# Tuning a minibinder against a PTS EIIB domain

The target is a PTS EIIB type-1 domain-containing protein from the Terrabacteria group.

Target sequence: MRDRALKFIEALGGIDNIEEIEGCITRLRGTVVDAGKVDLKKLKGLGIVGQPILMGKGIQIVVGTYAELIGTAINEIMRGK

Starting binder sequence: QSFEEFDKKVDKEMEQKKKDFEERYKEAEKQGGQQAQQAQQIYKKFNKSLNIFKNFRKKLKKKNKKSYKKIVTLYFFYFDLLLLQL

Predicted starting complex, target first:
Amino acid sequence: MRDRALKFIEALGGIDNIEEIEGCITRLRGTVVDAGKVDLKKLKGLGIVGQPILMGKGIQIVVGTYAELIGTAINEIMRGK
Amino acid sequence: QSFEEFDKKVDKEMEQKKKDFEERYKEAEKQGGQQAQQAQQIYKKFNKSLNIFKNFRKKLKKKNKKSYKKIVTLYFFYFDLLLLQL
């Protein structure tokens, strides 16, 4: 799970570009600092469902049934765990 | 994550999912023809499954909180697969 989380963080523009992120059922949702740093092509290569939604600084990514585990792993990395 | 916290998320995600389907359905209707016809079939499937889910959700909350999260997650995965067809 940590390896998947690192790939999502990289695609979102790095730890410093993620303001908030949470796994909700099948979806990762959150906000970024700079939407221009989000690599949509890299996100699509991570086995997501459909297209990521980037509206302003808001990001939504359908990732499937492991969304909460991925979101938890991302937050653990961001907190230095 | 408490049951109550997850249950609130289900409400929020249901409303977002309904909005996602409505937006995609209306866009497909603009295209007309076979795309509109396929979208009508998929949207009908979604609405039917959503009604079944709502009723089953009530039963799960009363009878089987242990399986609640897993089953809700599987329904939402199915909704996401339907959305991909739109």
């Amino acid at each position: 799970m940590r390896d998947r989380a690192l790939k999502f963080i990289e695609a979102l523009g790095g730890i410093d570009n993620i303001e908030e992120i949470e796994g909700c059922i099948t979806r990762l949702r959150g906000t970024v600092v700079d939407a221009g740093k989000v690599d949509l092509k890299k996100l699509k290569g991570l086995g997501i469902v459909g297209q990521p939604i980037l509206m302003g600084k808001g990001i939504q990514i359908v990732v499937g049934t492991y969304a909460e585990l991925i979101g938890t792993a991302i937050n653990e990395i961001m907190r230095g765990k | 994550q408490s049951f109550e916290e997850f249950d609130k998320k289900v409400d929020k995600e249901m409303e977002q999912k309904k909005k996602d389907f409505e937006e995609r359905y209306k866009e497909a209707e603009k295209q007309g023809g076979q795309q509109a016809q396929q979208a009508q079939q998929i949207y009908k499937k979604f609405n039917k499954s959503l009604n079944i889910f709502k009723n089953f959700r009530k039963k799960l909350k009363k009878k089987n909180k242990k399986s609640y999260k897993k089953i809700v997650t599987l329904y939402f995965f199915y909704f996401d697969l339907l959305l991909l067809q739109l």

All structures and binding effects described here are computed predictions, not laboratory measurements.

## 1. K17->A

K17->A, in the binder's first helix, comes out behind the starting design in the prediction. K17 lies near the target's R27, so alanine removes a likely repulsion between positive charges. Yet the mutant cannot be placed reliably on the target, suggesting that removing the charge is not enough. The starting design remains the reference, the design on which each new mutant is built and against which it is judged.

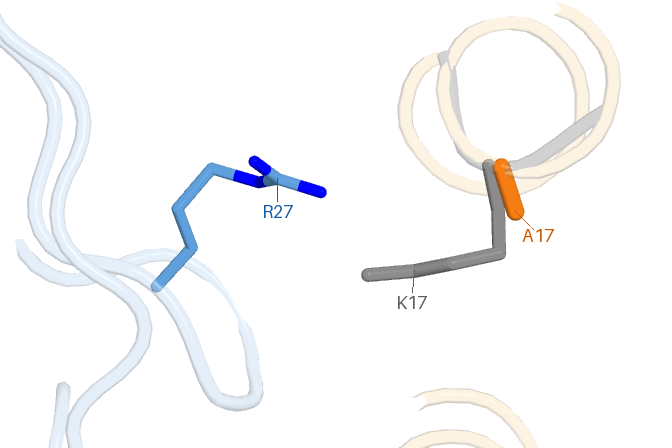
K17->A laid onto the reference pose near target R27, with the old side chain gray, the new one orange and target residues blue. These views use one predicted model apiece and draw its polar contacts as dashes; the text goes by what most predictions agree on, which may be fewer bonds.

## 2. E13->T, Q16->Y and D80->V

With E13->T, Q16->Y and D80->V together, predicted affinity decreases sharply. In the reference, binder E13 forms salt bridges with target R27 and R29, which Q16 only grazes, while D80 in the third helix hydrogen-bonds to target T26. The mutant has no dependable pose. Losing two acids beside the target's arginines is a plausible cause, though no change is isolated. All three are dropped.

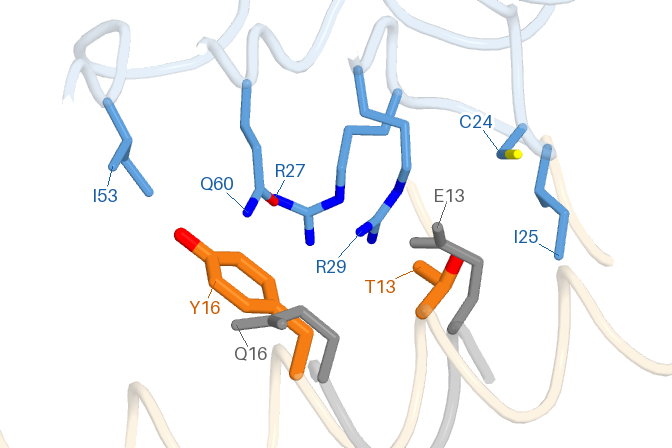
E13->T and Q16->Y laid onto the reference pose, with target C24, I25, R27, R29, I53 and Q60.

## 3. K17->T

K17->T yields a predicted gain. Where lysine sets a like charge beside target R27, threonine makes a hydrogen bond to it. Alanine lacks that hydroxyl, which may explain why the two replacements fare so differently.

Elsewhere, binder Q16, D20 and F77 gain contacts with target R29, Q60 and T26, respectively, while binder T73 loses touch with target T65. This mutant becomes the reference.

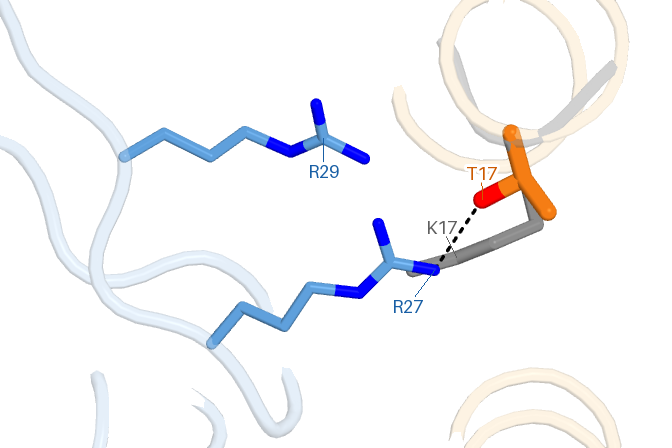
K17->T near target R27 and R29, with the old binder laid onto the new pose.

## 4. T73->Y

Predicted affinity increases with T73->Y, in the third helix. Threonine rests against target I25, whereas tyrosine reaches both I25 and T65. The larger ring probably helps by spanning these two loop residues and covering more of their surface. Y73 is carried forward.

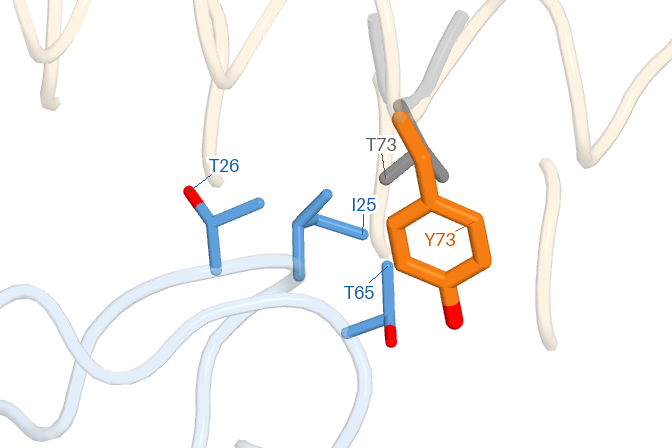
T73->Y beside target I25, T26 and T65.

## 5. Q1->Y

Q1->Y, at the binder's N-terminus, brings a large predicted loss. Tyrosine lies against target E68, which glutamine hardly reaches, and binder V72 gains contact with target I25. However, the hydrogen bond from binder T17 to target R27 disappears. The new packing may shift the binder at the expense of a more valuable interaction. The reference keeps Q1.

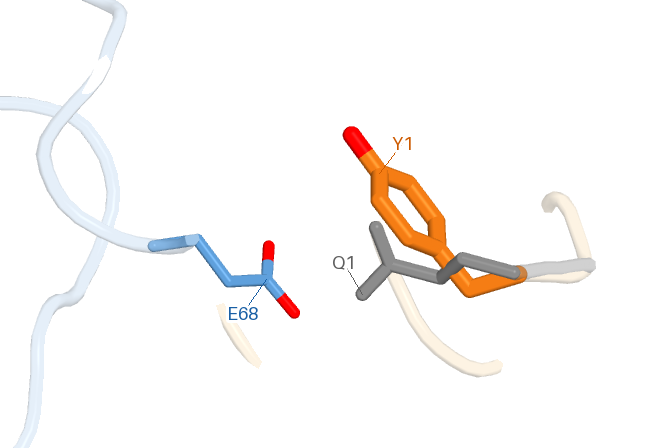
Q1->Y beside target E68.

## 6. Q16->R

The Q16->R mutant comes out ahead in the prediction. Like glutamine, arginine at this first-helix position leans on target R29, but it adds a salt bridge to target E22. That pairing appears to outweigh the cost of bringing two arginines close together. Binder E23 also gains contact with target M55, and R16 joins the reference.

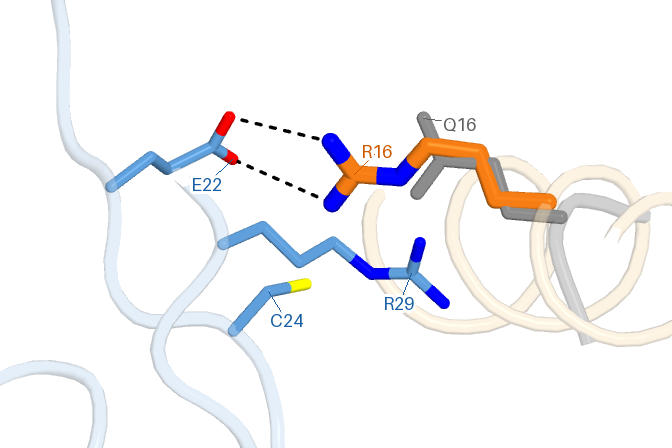
Q16->R with target E22, C24 and R29.

## 7. K8->R

K8->R leaves predicted affinity essentially unchanged. Neither side chain makes a lasting contact with the target from this spot in the first helix, and both are positive, so the interface probably sees little difference. K8 stays.

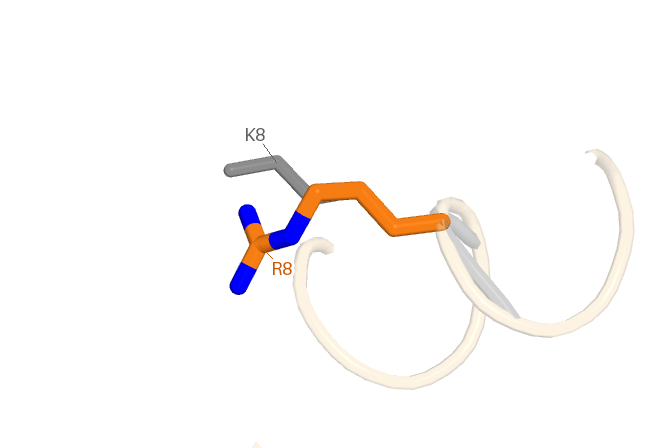
K8->R, with no target residue close enough to be drawn.

## 8. R24->L

R24->L comes out about level with the reference in the prediction. Both residues, farther along the first helix, sit against target M55. Leucine can presumably supply the same nonpolar contact as arginine's hydrocarbon stem, with little need for the charge. The change is not adopted here.

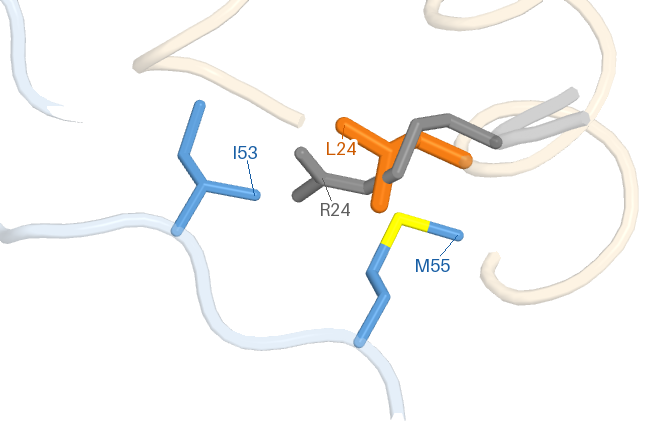
R24->L near target I53 and M55.

## 9. E23->I

E23->I produces no clear predicted gain or loss. Binder E23 lies against target M55, while the shorter, branched isoleucine only brushes it. This contact seems to contribute little, and the reference stays as it is.

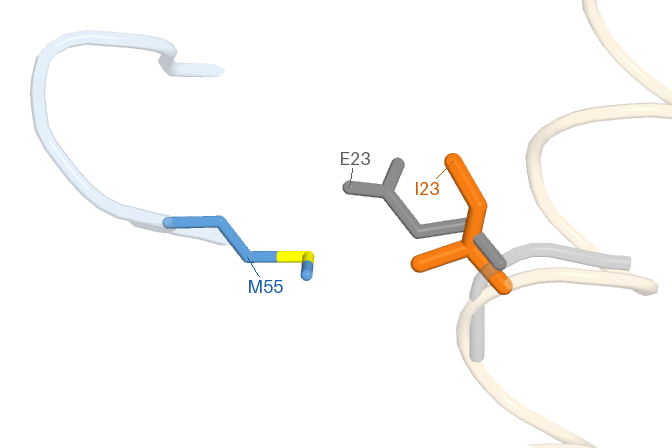
E23->I near target M55.

## 10. R16->W

Predicted affinity decreases steeply with R16->W. Tryptophan cannot replace arginine's salt bridge to target E22, and no convincing pose emerges. Since glutamine is tolerated here without that bridge, the bulky ring may also fit poorly beside target R29. R16 is retained.

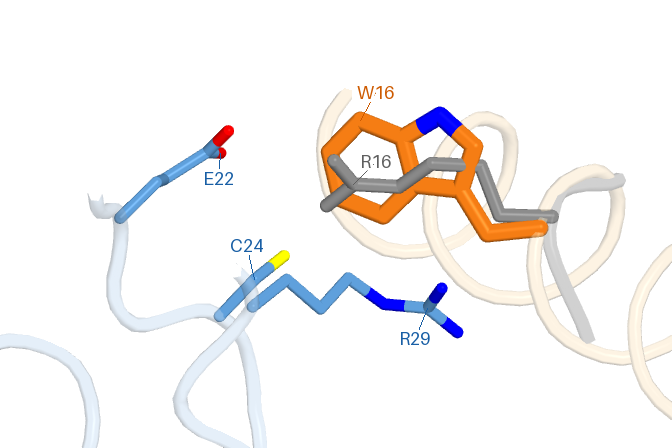
R16->W laid onto the reference pose, with target E22, C24 and R29.

## 11. D80->I

D80->I falls far behind in the prediction. In the reference, binder D80 hydrogen-bonds to target T26, forms a salt bridge with R27 and touches V62. Isoleucine might suit the valine but can make neither polar interaction, which probably explains why the mutant's placement is uncertain. The aspartate stays.

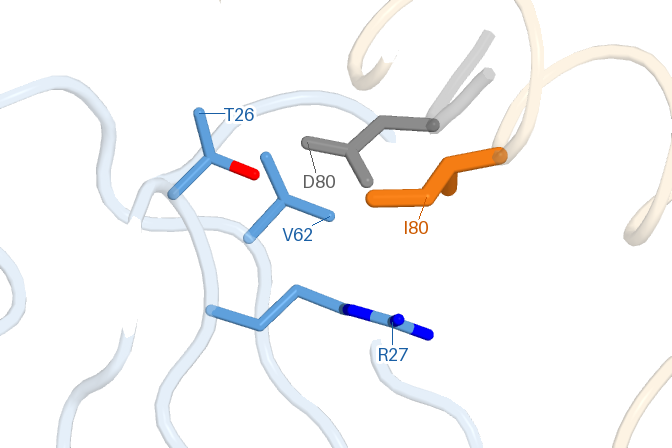
D80->I with target T26, R27 and V62.

## 12. R24->Y

R24->Y results in a predicted loss. Tyrosine keeps the contact with target M55 and adds one with I53, but target R27 loses both its salt bridge to binder E13 and its hydrogen bond to binder T17. Leucine is tolerated here, so accommodating the ring is a likelier cause than losing the charge. The mutant is set aside.

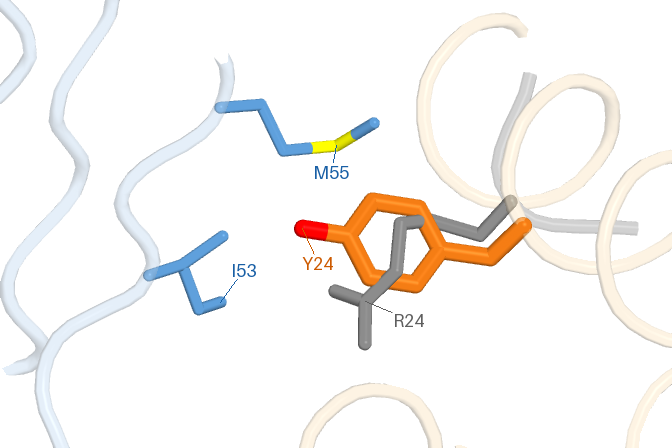
R24->Y near target I53 and M55.

## 13. E23->I, R24->L and F77->L

Combining E23->I, R24->L and F77->L increases predicted affinity. As in the single mutants, binder I23 skims target M55 and L24 rests on it. In the third helix, position 77 trades the phenylalanine's contact with target V49 for a leucine contact with T26.

The smaller leucine may fit better against that loop. However, F77->L is not tested alone, so the gain could also depend on the two individually neutral changes. All three enter the reference.

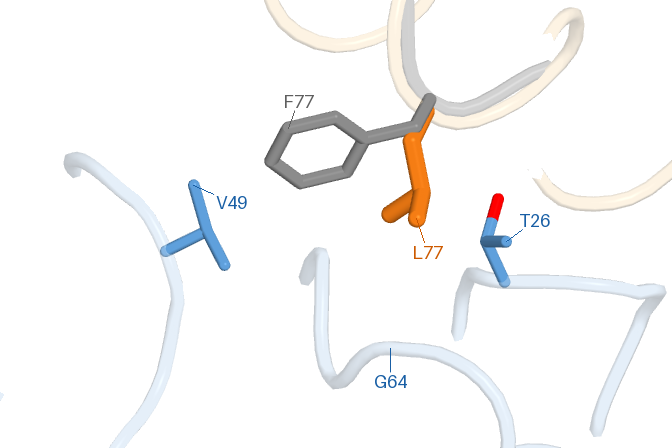
F77->L with target T26, V49 and G64.

## 14. Q1->N, K9->M and Y73->S

The mutant carrying Q1->N, K9->M and Y73->S comes out behind in the prediction. Binder N1 has no persistent target contact. M9 settles against target C24 and I25 but gives up lysine's salt bridge to E68, which pairs with binder K69 instead. S73 scarcely reaches the target I25 and T65 that tyrosine covers. That lost packing fits the earlier benefit of Y73, although the three effects cannot be separated. None is kept.

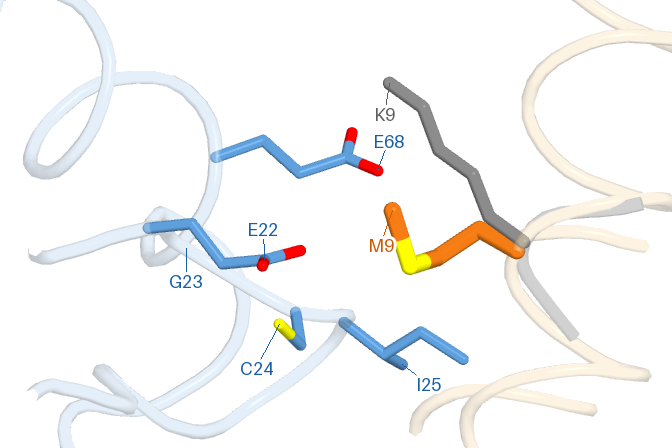
K9->M with target E22, G23, C24, I25 and E68.

## 15. E13->Q, T17->A and D80->Y

E13->Q, T17->A and D80->Y together cause a large predicted loss. All three original residues engage target R27, E13 and D80 through salt bridges and T17 through a hydrogen bond. The mutant gives no trustworthy pose to inspect, but stripping this arginine of several partners at once is a likely reason. The reference is unchanged.

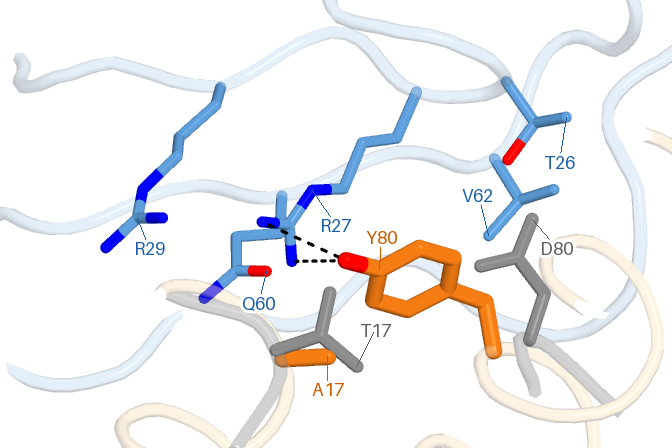
D80->Y and T17->A with target T26, R27, R29, Q60 and V62.

## 16. D20->E

With D20->E, in the first helix, predicted affinity decreases greatly. Glutamate preserves aspartate's salt bridges to target R27 and R29 and its hydrogen bond to Q60, and adds packing against Q60. However, binder E13 loses its bridge to R27. One extra methylene may disturb the shared network, though the contacts only partly explain so large a loss. D20 stays.

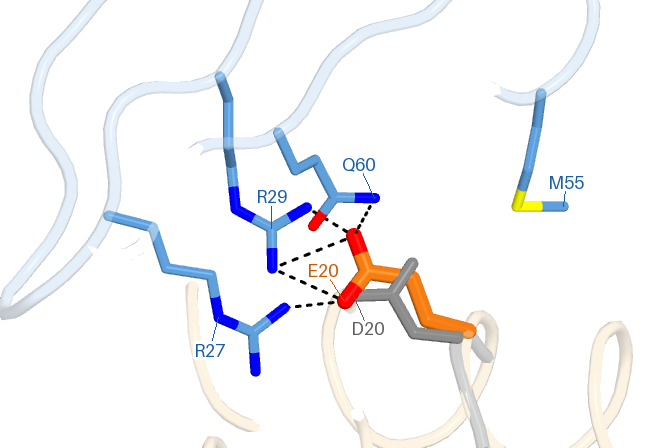
D20->E with target R27, R29, M55 and Q60.

## The best design and what the target favors

The best design is mutant 13, which carries Q16->R, K17->T, E23->I, R24->L, T73->Y and F77->L. It comes out far ahead of the starting design in the prediction, with a confidently modelled interface.

Final binder sequence: QSFEEFDKKVDKEMERTKKDFEILYKEAEKQGGQQAQQAQQIYKKFNKSLNIFKNFRKKLKKKNKKSYKKIVYLYFLYFDLLLLQL

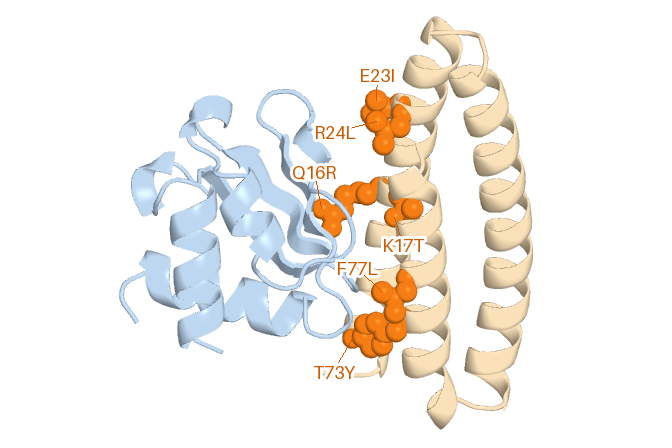
The final complex, with the target pale blue, the binder pale orange and side chains that differ from the start shown as orange spheres.

The predictions favor a precise polar network around target R27 and R29. Binder E13 and D20 pair with both arginines, D80 links R27 with target T26, and the small hydroxyl side chain of T17 hydrogen-bonds to R27. Nearby, the positive binder residues R16 and K9 meet target E22 and E68, respectively, with the more direct evidence supporting R16.

Around this network, the predictions favor nonpolar packing. The binder's aromatic F6, Y73 and F76 cover target I25, with Y73 also reaching T65. Binder L77 meets target T26, and L24 meets target M55. Binder L83 and L84 rest on target I53, although they, like F6 and F76, are untested.

The predictions disfavor replacing the network's acids with uncharged residues, lengthening D20, putting lysine or alanine at binder position 17, and placing bulky aromatics at positions 1, 16 or 24. Above all, added packing comes with a predicted loss in each mutant where it costs target R27 a polar partner.